An arginine on a strand of the pilus assembly protein PilZ, from Alphaproteobacteria, lay at the centre of the binding site, where a leucine, a phenylalanine and an aspartate of the starting 78-residue helical minibinder converged on it. All structures and binding outcomes described here were computed rather than measured.

Target (possibly a single domain): MDPIRKKIIKLSGYYPFKFRSVDVNLPGRFMRADRSEYECLAYIMSAGEVSIQTPNGVAKDERIVAYLETVGRLAGQVTEITERGFVMSIVAPSRHRDKLADKLTWVHNLNKSAINDDRDQKRFTPIYDKCEISVVTGEVYQCRLIDMSVGGMAVNVDLKAPVGSLVQFEDASAVVVRNFQGGIALEFVDRPSKGVIHKYFMRDDL

Starting binder: SDEDYDELVEYFKMLVDMIIPDSMKGLKKFTKKQIDDALEEFKKKNDIDALEDFLFELADEVMIKVGGKKFKDIIKKN

Predicted starting complex, target first:
């Protein structure tokens, strides 16, 4: 494998994390490896990949440059051919992937506000604070639970996870929304069960 | 960090290889030199944000030059 291809693989990245997908509606244009150009619509996107609707065929593993409204230029490779078009991985420097994840978190929150008008509530300090989180590869991290609200939690952990990545806490899936010194802040995709809340707080609700 | 600069430069060099056809070797070589010169300048200034802004603008200009007018419209919307 030549040095440029090794760096592309590194940049597109094996991460021990999978990113949360967000519904989007982003018109755009992409360029195939043969330099032909086509219109497209992105309809699902994460910090790691994007699903593209187009009537035009592409080849698996083909390198694509795309330009989507709002998020801008993306480069990557076709990972899957679909009925609507294709899915491509996103090759990006860590700085750009973080910025993309921030934009997608903002889009997700706007969609959530349009459907749900829940206010995040008071944060509670646990009575029992030793916990674990796991990443999609199965690796488990020992954490100290700092606090929790109806919408999220913060933990002390020796883990720098990309913003937008998915982790598991007990029976709940959560998204990393911020790295801070000593830990990470999480937003729940699925709320922890009452049994889990009881375990850490000696109460059934927050 | 020095790794963040290297990531940016390698990413944009990859983009140049994807965007500029081999038939335009002069433009490809010149663009890669602009990337290297920008790295040297902005690394001395310790201003990675300025390097990033420059490289984004450079890639967009190259894409418009070698692509079609339709990319220009989408690029300008952002």
């Amino acid at each position: 494998m030549d040095p440029i291809r090794k760096k592309i693989i590194k940049l597109s990245g094996y991460y021990p994390f999978k990113f949360r997908s967000v519904d989007v509606n982003l018109p755009g244009r992409f360029m195939r490896a043969d330099r032909s150009e086509y219109e497209c619509l992105a309809y699902i996107m994460s910090a790691g990949e994007v699903s593209i609707q187009t009537p035009n065929g592409v080849a698996k593993d083909e390198r694509i440059v795309a330009y989507l409204e709002t998020v801008g230029r993306l480069a990557g490779q076709v990972t899957e051919i679909t009925e609507r078009g294709f899915v491509m991985s996103i090759v990006a420097p860590s700085r750009h992937r973080d910025k993309l994840a921030d934009k997608l978190t903002w889009v997700h929150n706007l969609n959530k506000s349009a459907i749900n008008d829940d206010r995040d509530q008071k944060r509670f300090t646990p009575i029992y604070d030793k916990c674990e989180i796991s990443v999609v590869t199965g690796e488990v991290y020992q954490c100290r639970l700092i606090d929790m609200s109806v919408g999220g939690m913060a933990v002390n952990v020796d883990l720098k996870a990309p913003v937008g990545s998915l982790v598991q806490f007990e029976d709940a899936s959560a998204v990393v929304v911020r790295n801070f010194q000593g830990g990470i802040a999480l937003e729940f995709v699925d709320r922890p069960s009452k049994g889990v809340i009881h375990k850490y707080f000696m109460r059934d609700d927050l | 960090s020095d790794e963040d600069y290297d990531e940016l430069v390698e990413y944009f060099k990859m983009l140049v290889d994807m965007i500029i056809p081999d038939s335009m070797k002069g433009l490809k070589k010149f663009t890669k030199k602009q990337i290297d010169d920008a790295l040297e300048e902005f690394k001395k200034k310790n201003d990675i944000d300025a390097l990033e802004d420059f490289l984004f603008e450079l890639a967009d200009e190259v894409m418009i030059k070698v692509g079609g007018k339709k990319f220009k419209d989408i690029i300008k919307k952002n």

Each trial mutated the parent, the best design at that point, which was retained unless stated otherwise.

## Trial 1

The mutations p.Leu8Val+p.Ile74Pro replaced a helix 1 leucine resting on target Pro93 and Arg95 and a helix 4 isoleucine resting on target Gly28 and Tyr67. Predicted affinity fell sharply. No reliable binding mode emerged; proline may have disrupted the helix, although the shorter valine could have contributed.

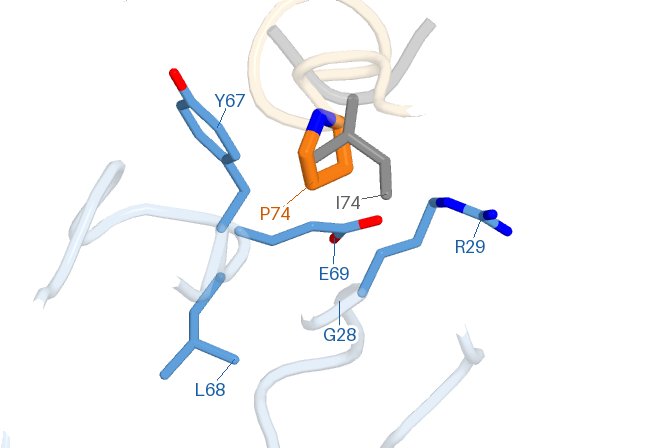
Mutation p.Ile74Pro near target Gly28 and Tyr67, with the old side chain gray, the new orange and target residues blue. Throughout, dashed lines are the polar contacts of just the one model drawn; only those that persist from model to model count as bonds in the text.

## Trial 2

In p.Ile48Glu+p.Phe71Leu, the original Ile48 lay against target Arg95, and Phe71 against target Arg29, Phe30, Glu37 and Tyr67. The calculation strongly disfavored the pair. Glu48 formed a salt bridge with Arg95, but Leu71 kept only Tyr67 and moved toward target Gly72 and Arg73, suggesting that leucine could not cover the ring's footprint.

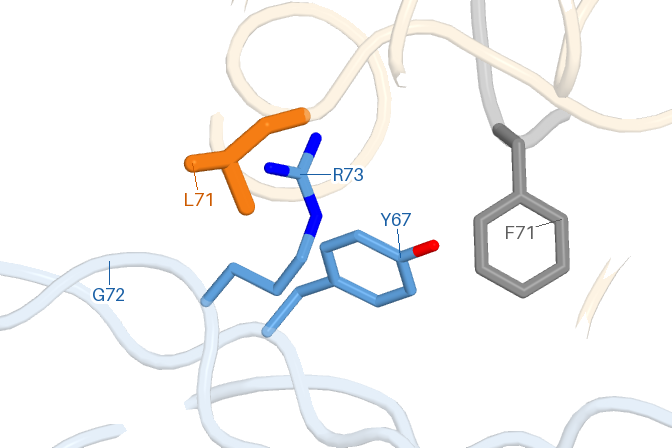
Mutation p.Phe71Leu with target Tyr67, Gly72 and Arg73, the old binder superposed on the new pose.

## Trial 3

Variant p.Asp60Leu+p.Lys77Glu altered residues salt-bridged to target Arg73 and Glu69, respectively. Predicted affinity was much lower. Leu60 leaned on target Tyr67, while Glu77 sat near the like-charged Glu69. Losing both ion pairs and adding repulsion probably outweighed the new packing.

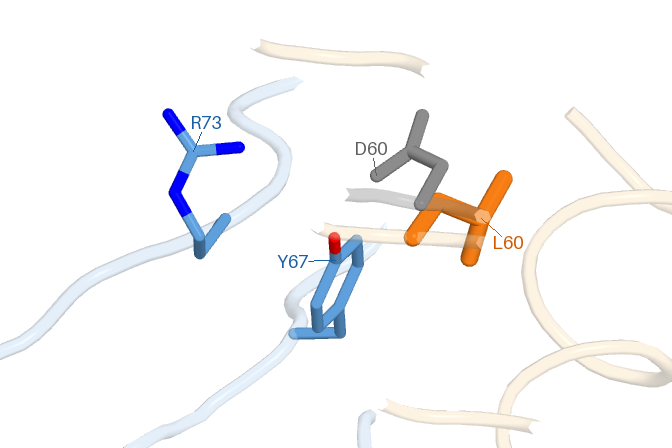
Mutation p.Asp60Leu with target Tyr67 and Arg73.

## Trial 4

Before p.Met18Val+p.Lys70Asp, Met18 spanned target Arg63, Ile64, Val65 and Ala75, and Lys70 lay beside the similarly positive target Arg29. The variant came out behind in the prediction. Asp70 paired with Arg29, but Val18 merely grazed the target, so methionine's reach may have mattered more than the added bridge.

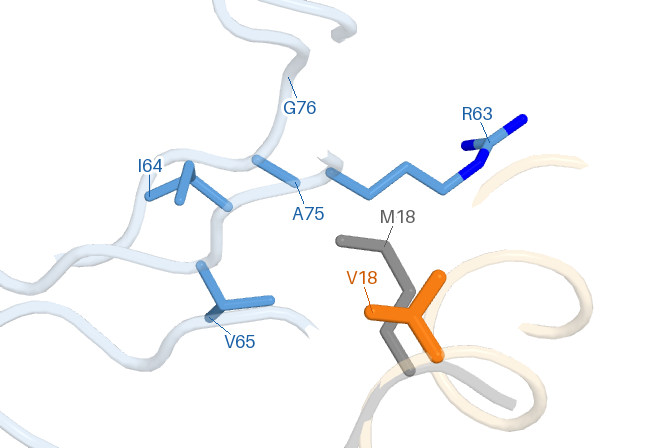
Mutation p.Met18Val with target Arg63, Ile64, Val65 and Ala75.

## Trial 5

The pair p.Met14Lys+p.Pro21Ala changed a methionine touching target Ile8 and Val91 and a loop proline touching target Arg35. A far weaker binder was expected. The complex could not be modelled with confidence, perhaps because a charge faced nonpolar residues or the loop lost rigidity.

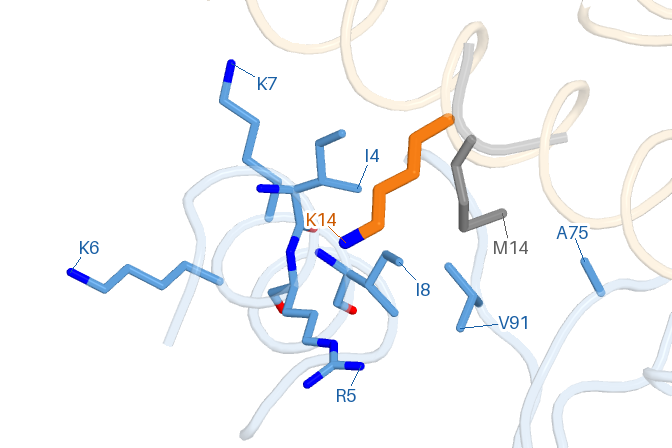
Mutation p.Met14Lys near target Ile8 and Val91, the variant superposed on the earlier pose.

## Trial 6

For p.Tyr5Phe+p.Ala59Glu, Tyr5 had no persistent target contact and Ala59 only brushed target Arg73. Predicted affinity fell. Phe5 remained unengaged and Glu59 bridged to Arg73, while binder Asn78 lost contacts with target Glu69 and Thr70. These changes did not clearly explain the decline.

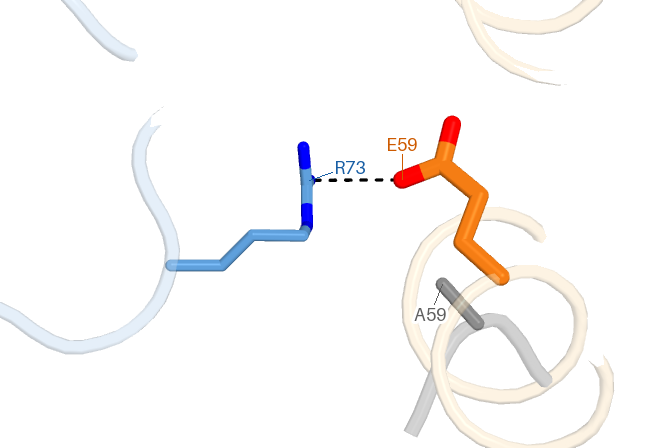
Mutation p.Ala59Glu with target Arg73.

## Trial 7

Mutations p.Gly67Phe+p.Phe71Tyr enlarged a glycine that skimmed target Glu37 and added a hydroxyl to the ring covering target Arg29, Phe30, Glu37 and Tyr67. The calculation disfavored them. Binder Phe67 reached target Met31, Glu37 and Tyr67, but Tyr71 retained only Tyr67, and binder Met63 left Met31. The two rings may have competed for space.

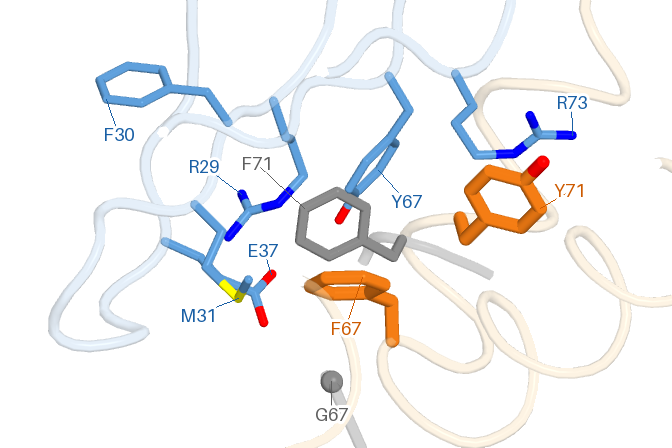
Mutations p.Gly67Phe and p.Phe71Tyr with target Arg29, Phe30, Met31, Glu37 and Tyr67.

## Trial 8

In p.Asp60Trp+p.Gly68Leu, the aspartate had paired with target Arg73, and the loop glycine's backbone had hydrogen-bonded to target Glu37. Predicted affinity was lower. Trp60 found no lasting partner, and Leu68 exchanged the hydrogen bond for packing on target Met31 and Glu37. As in trial 3, removing the Asp60 charge was a plausible cost.

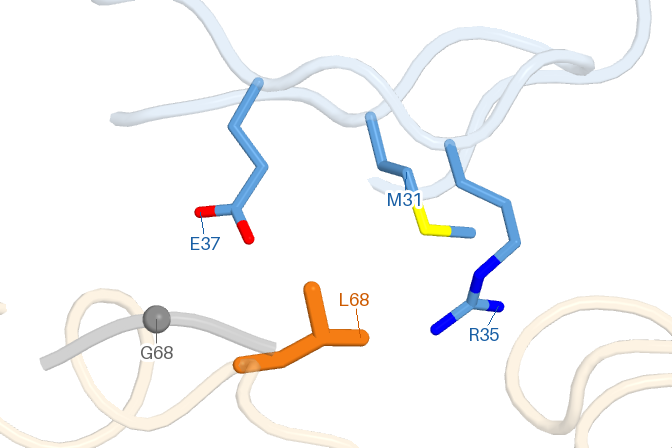
Mutation p.Gly68Leu with target Met31, Arg35 and Glu37.

## Trial 9

Variant p.Ile19Val+p.Phe56Tyr modified Ile19, whose backbone bonded to target Arg35, and Phe56, which lay on target Arg73 and His96. It finished behind the parent in the prediction. Val19 kept its bond and touched target Met31 and Val65, while Tyr56 added hydrogen bonds to both of its neighbours. The contacts left this result unexplained.

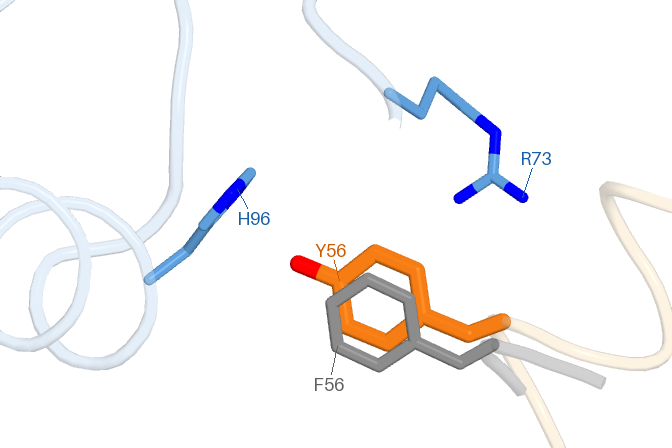
Mutation p.Phe56Tyr with target Arg73 and His96.

## Trial 10

The mutations p.Leu15Lys+p.Pro21Asp introduced charges where leucine met target Arg73 and proline met target Arg35. Predicted affinity dropped steeply. The binder shifted, both residues lost their partners, and binder Glu7 lost its hydrogen bonds to target Ser94. Repulsion between Lys15 and Arg73, or a looser loop, may have been responsible.

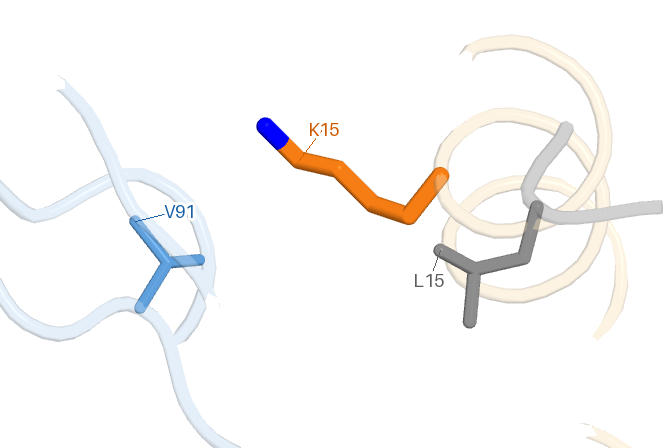
Mutation p.Leu15Lys with target Val91, the old binder superposed on the new pose.

## Trial 11

With p.Ile19Lys+p.Ile74Val, the isoleucines replaced were those contacting target Arg35, and target Gly28 and Tyr67, respectively. The variant was expected to bind much more weakly. Lys19 lost the backbone bond and approached target Arg73, while Val74 traded Gly28 for target Arg29. Binder Leu15 also left Arg73, consistent with a nearby positive charge unsettling this region.

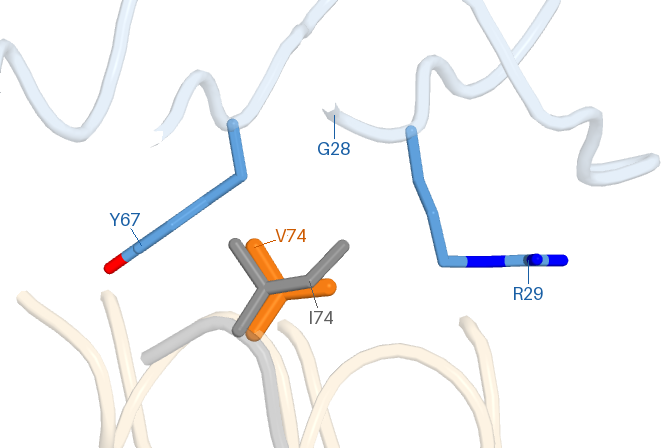
Mutation p.Ile74Val with target Gly28, Arg29 and Tyr67.

## Trial 12

In p.Phe12Tyr+p.Ile74Tyr, Phe12 had rested on target His96, and Ile74 on target Gly28 and Tyr67. Predicted affinity rose, and the variant became the parent. Tyr12 kept His96 and hydrogen-bonded to target Arg73. Tyr74 spread over target Pro27, Gly28, Arg29, Tyr67 and Glu69 and bonded to Glu39. Together, these gains apparently outweighed the loss of binder Lys77's salt bridge.

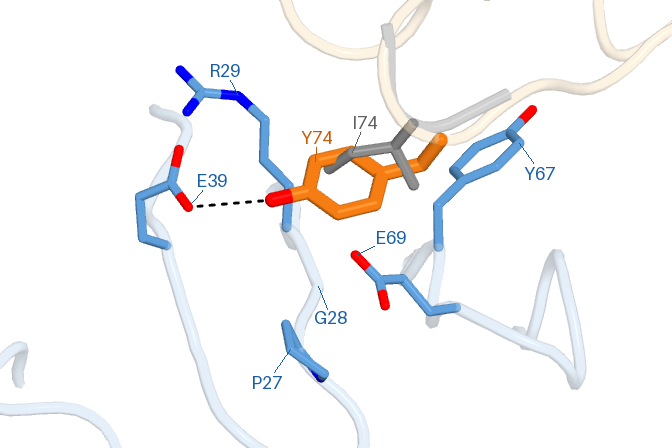
Mutation p.Ile74Tyr with target Pro27, Gly28, Arg29, Glu39, Tyr67 and Glu69.

## Trial 13

The pair p.Phe56Ser+p.Gly67Ile changed two helix 3 residues, one now resting only on target His96 and the other scarcely reaching target Glu37. The calculation favored it, and both mutations were carried forward. Ser56 hydrogen-bonded to target Arg73, Ile67 settled against target Met31, Arg35 and Glu37, and the backbones of binder Asp17 and Met18 engaged Arg35. Isoleucine may have filled a gap without displacing Phe71, though neither mutation was tested alone.

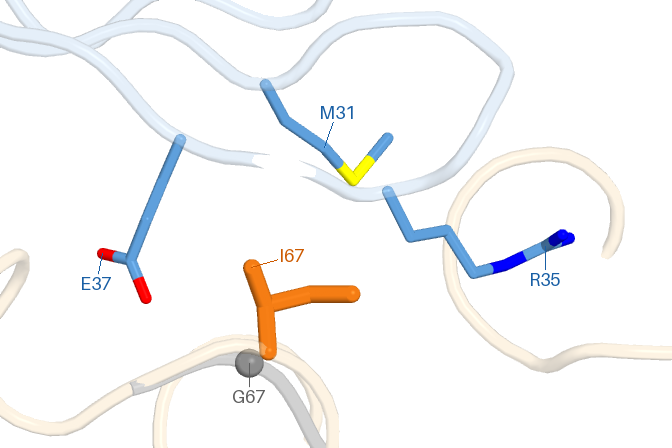
Mutation p.Gly67Ile with target Met31, Arg35 and Glu37.

## Trial 14

Before p.Met63Pro+p.Ile67Val, Met63 covered target Met31, Val65 and Tyr67, and Ile67 covered target Met31, Arg35 and Glu37. The variant came out far behind in the prediction. Both positions disengaged, the binder moved, and its Tyr12 lost the bond to target Arg73. Proline probably distorted helix 3, and valine offered less reach.

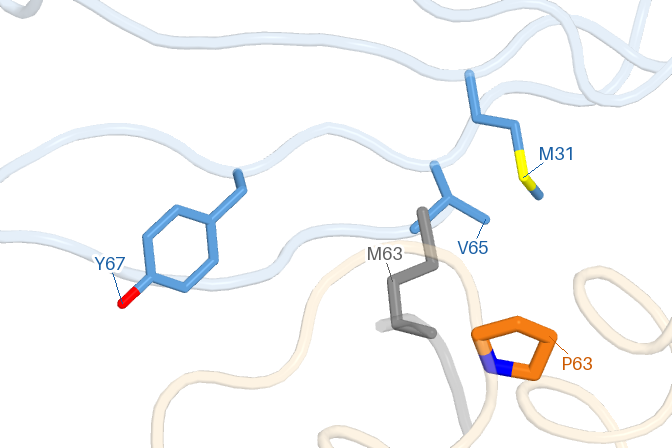
Mutation p.Met63Pro with target Met31, Val65 and Tyr67.

## Trial 15

Mutations p.Asp17His+p.Ile20Val affected two residues whose backbones bonded to target Arg35. Predicted affinity was lower. Val20 preserved its bond, whereas His17 only skirted target Arg35 and Arg63. Removing an acid near two arginines may have weakened the attraction.

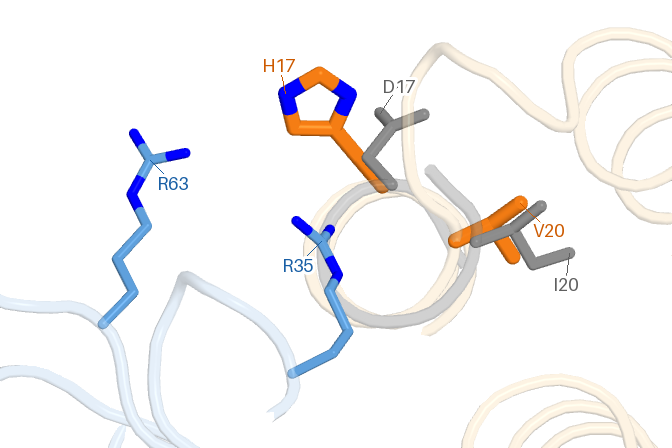
Mutations p.Asp17His and p.Ile20Val with target Arg35 and Arg63.

## Final design and target preferences

The best design, from trial 13, carried p.Phe12Tyr+p.Phe56Ser+p.Gly67Ile+p.Ile74Tyr. Its interface was modelled with confidence, and its predicted affinity was far higher than that of the starting binder.

Final binder: SDEDYDELVEYYKMLVDMIIPDSMKGLKKFTKKQIDDALEEFKKKNDIDALEDFLSELADEVMIKVIGKKFKDYIKKN

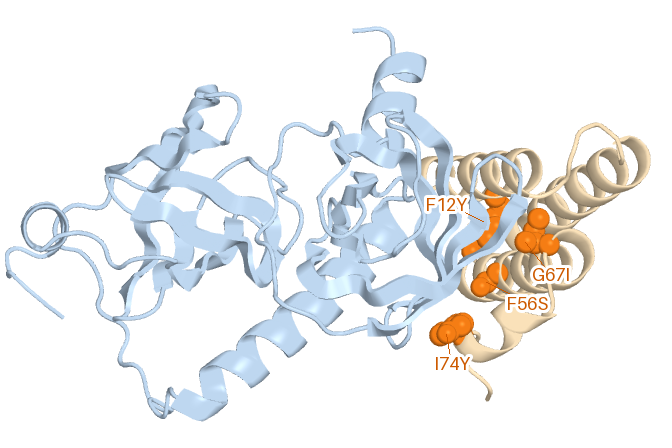
The final complex, with the target pale blue, the binder pale orange and side chains differing from the start as orange spheres.

Because mutations were paired, preferences at single positions remained inferences. The predictions favored surrounding target Arg73 with an acid at binder position 60, hydroxyls at 12 and 56, and leucine at 15. Across the target's strands, they favored long nonpolar side chains at binder positions 18 and 63, isoleucine at 67, phenylalanine at 71 and tyrosine at 74, with the backbone of residues 17–20 holding target Arg35. On the target's helical side, binder Glu7 bonded to Ser94, binder Leu8 and Tyr11 covered Pro93, and binder Asp49 and Glu52 paired with Arg95.

The calculations disfavored variants with proline in the binder's helices, lysine at its positions 14, 15 or 19, shorter side chains at 18 or 71, or replacements for Pro21 or Asp60. Added salt bridges did not rescue variants that also gave up broad packing.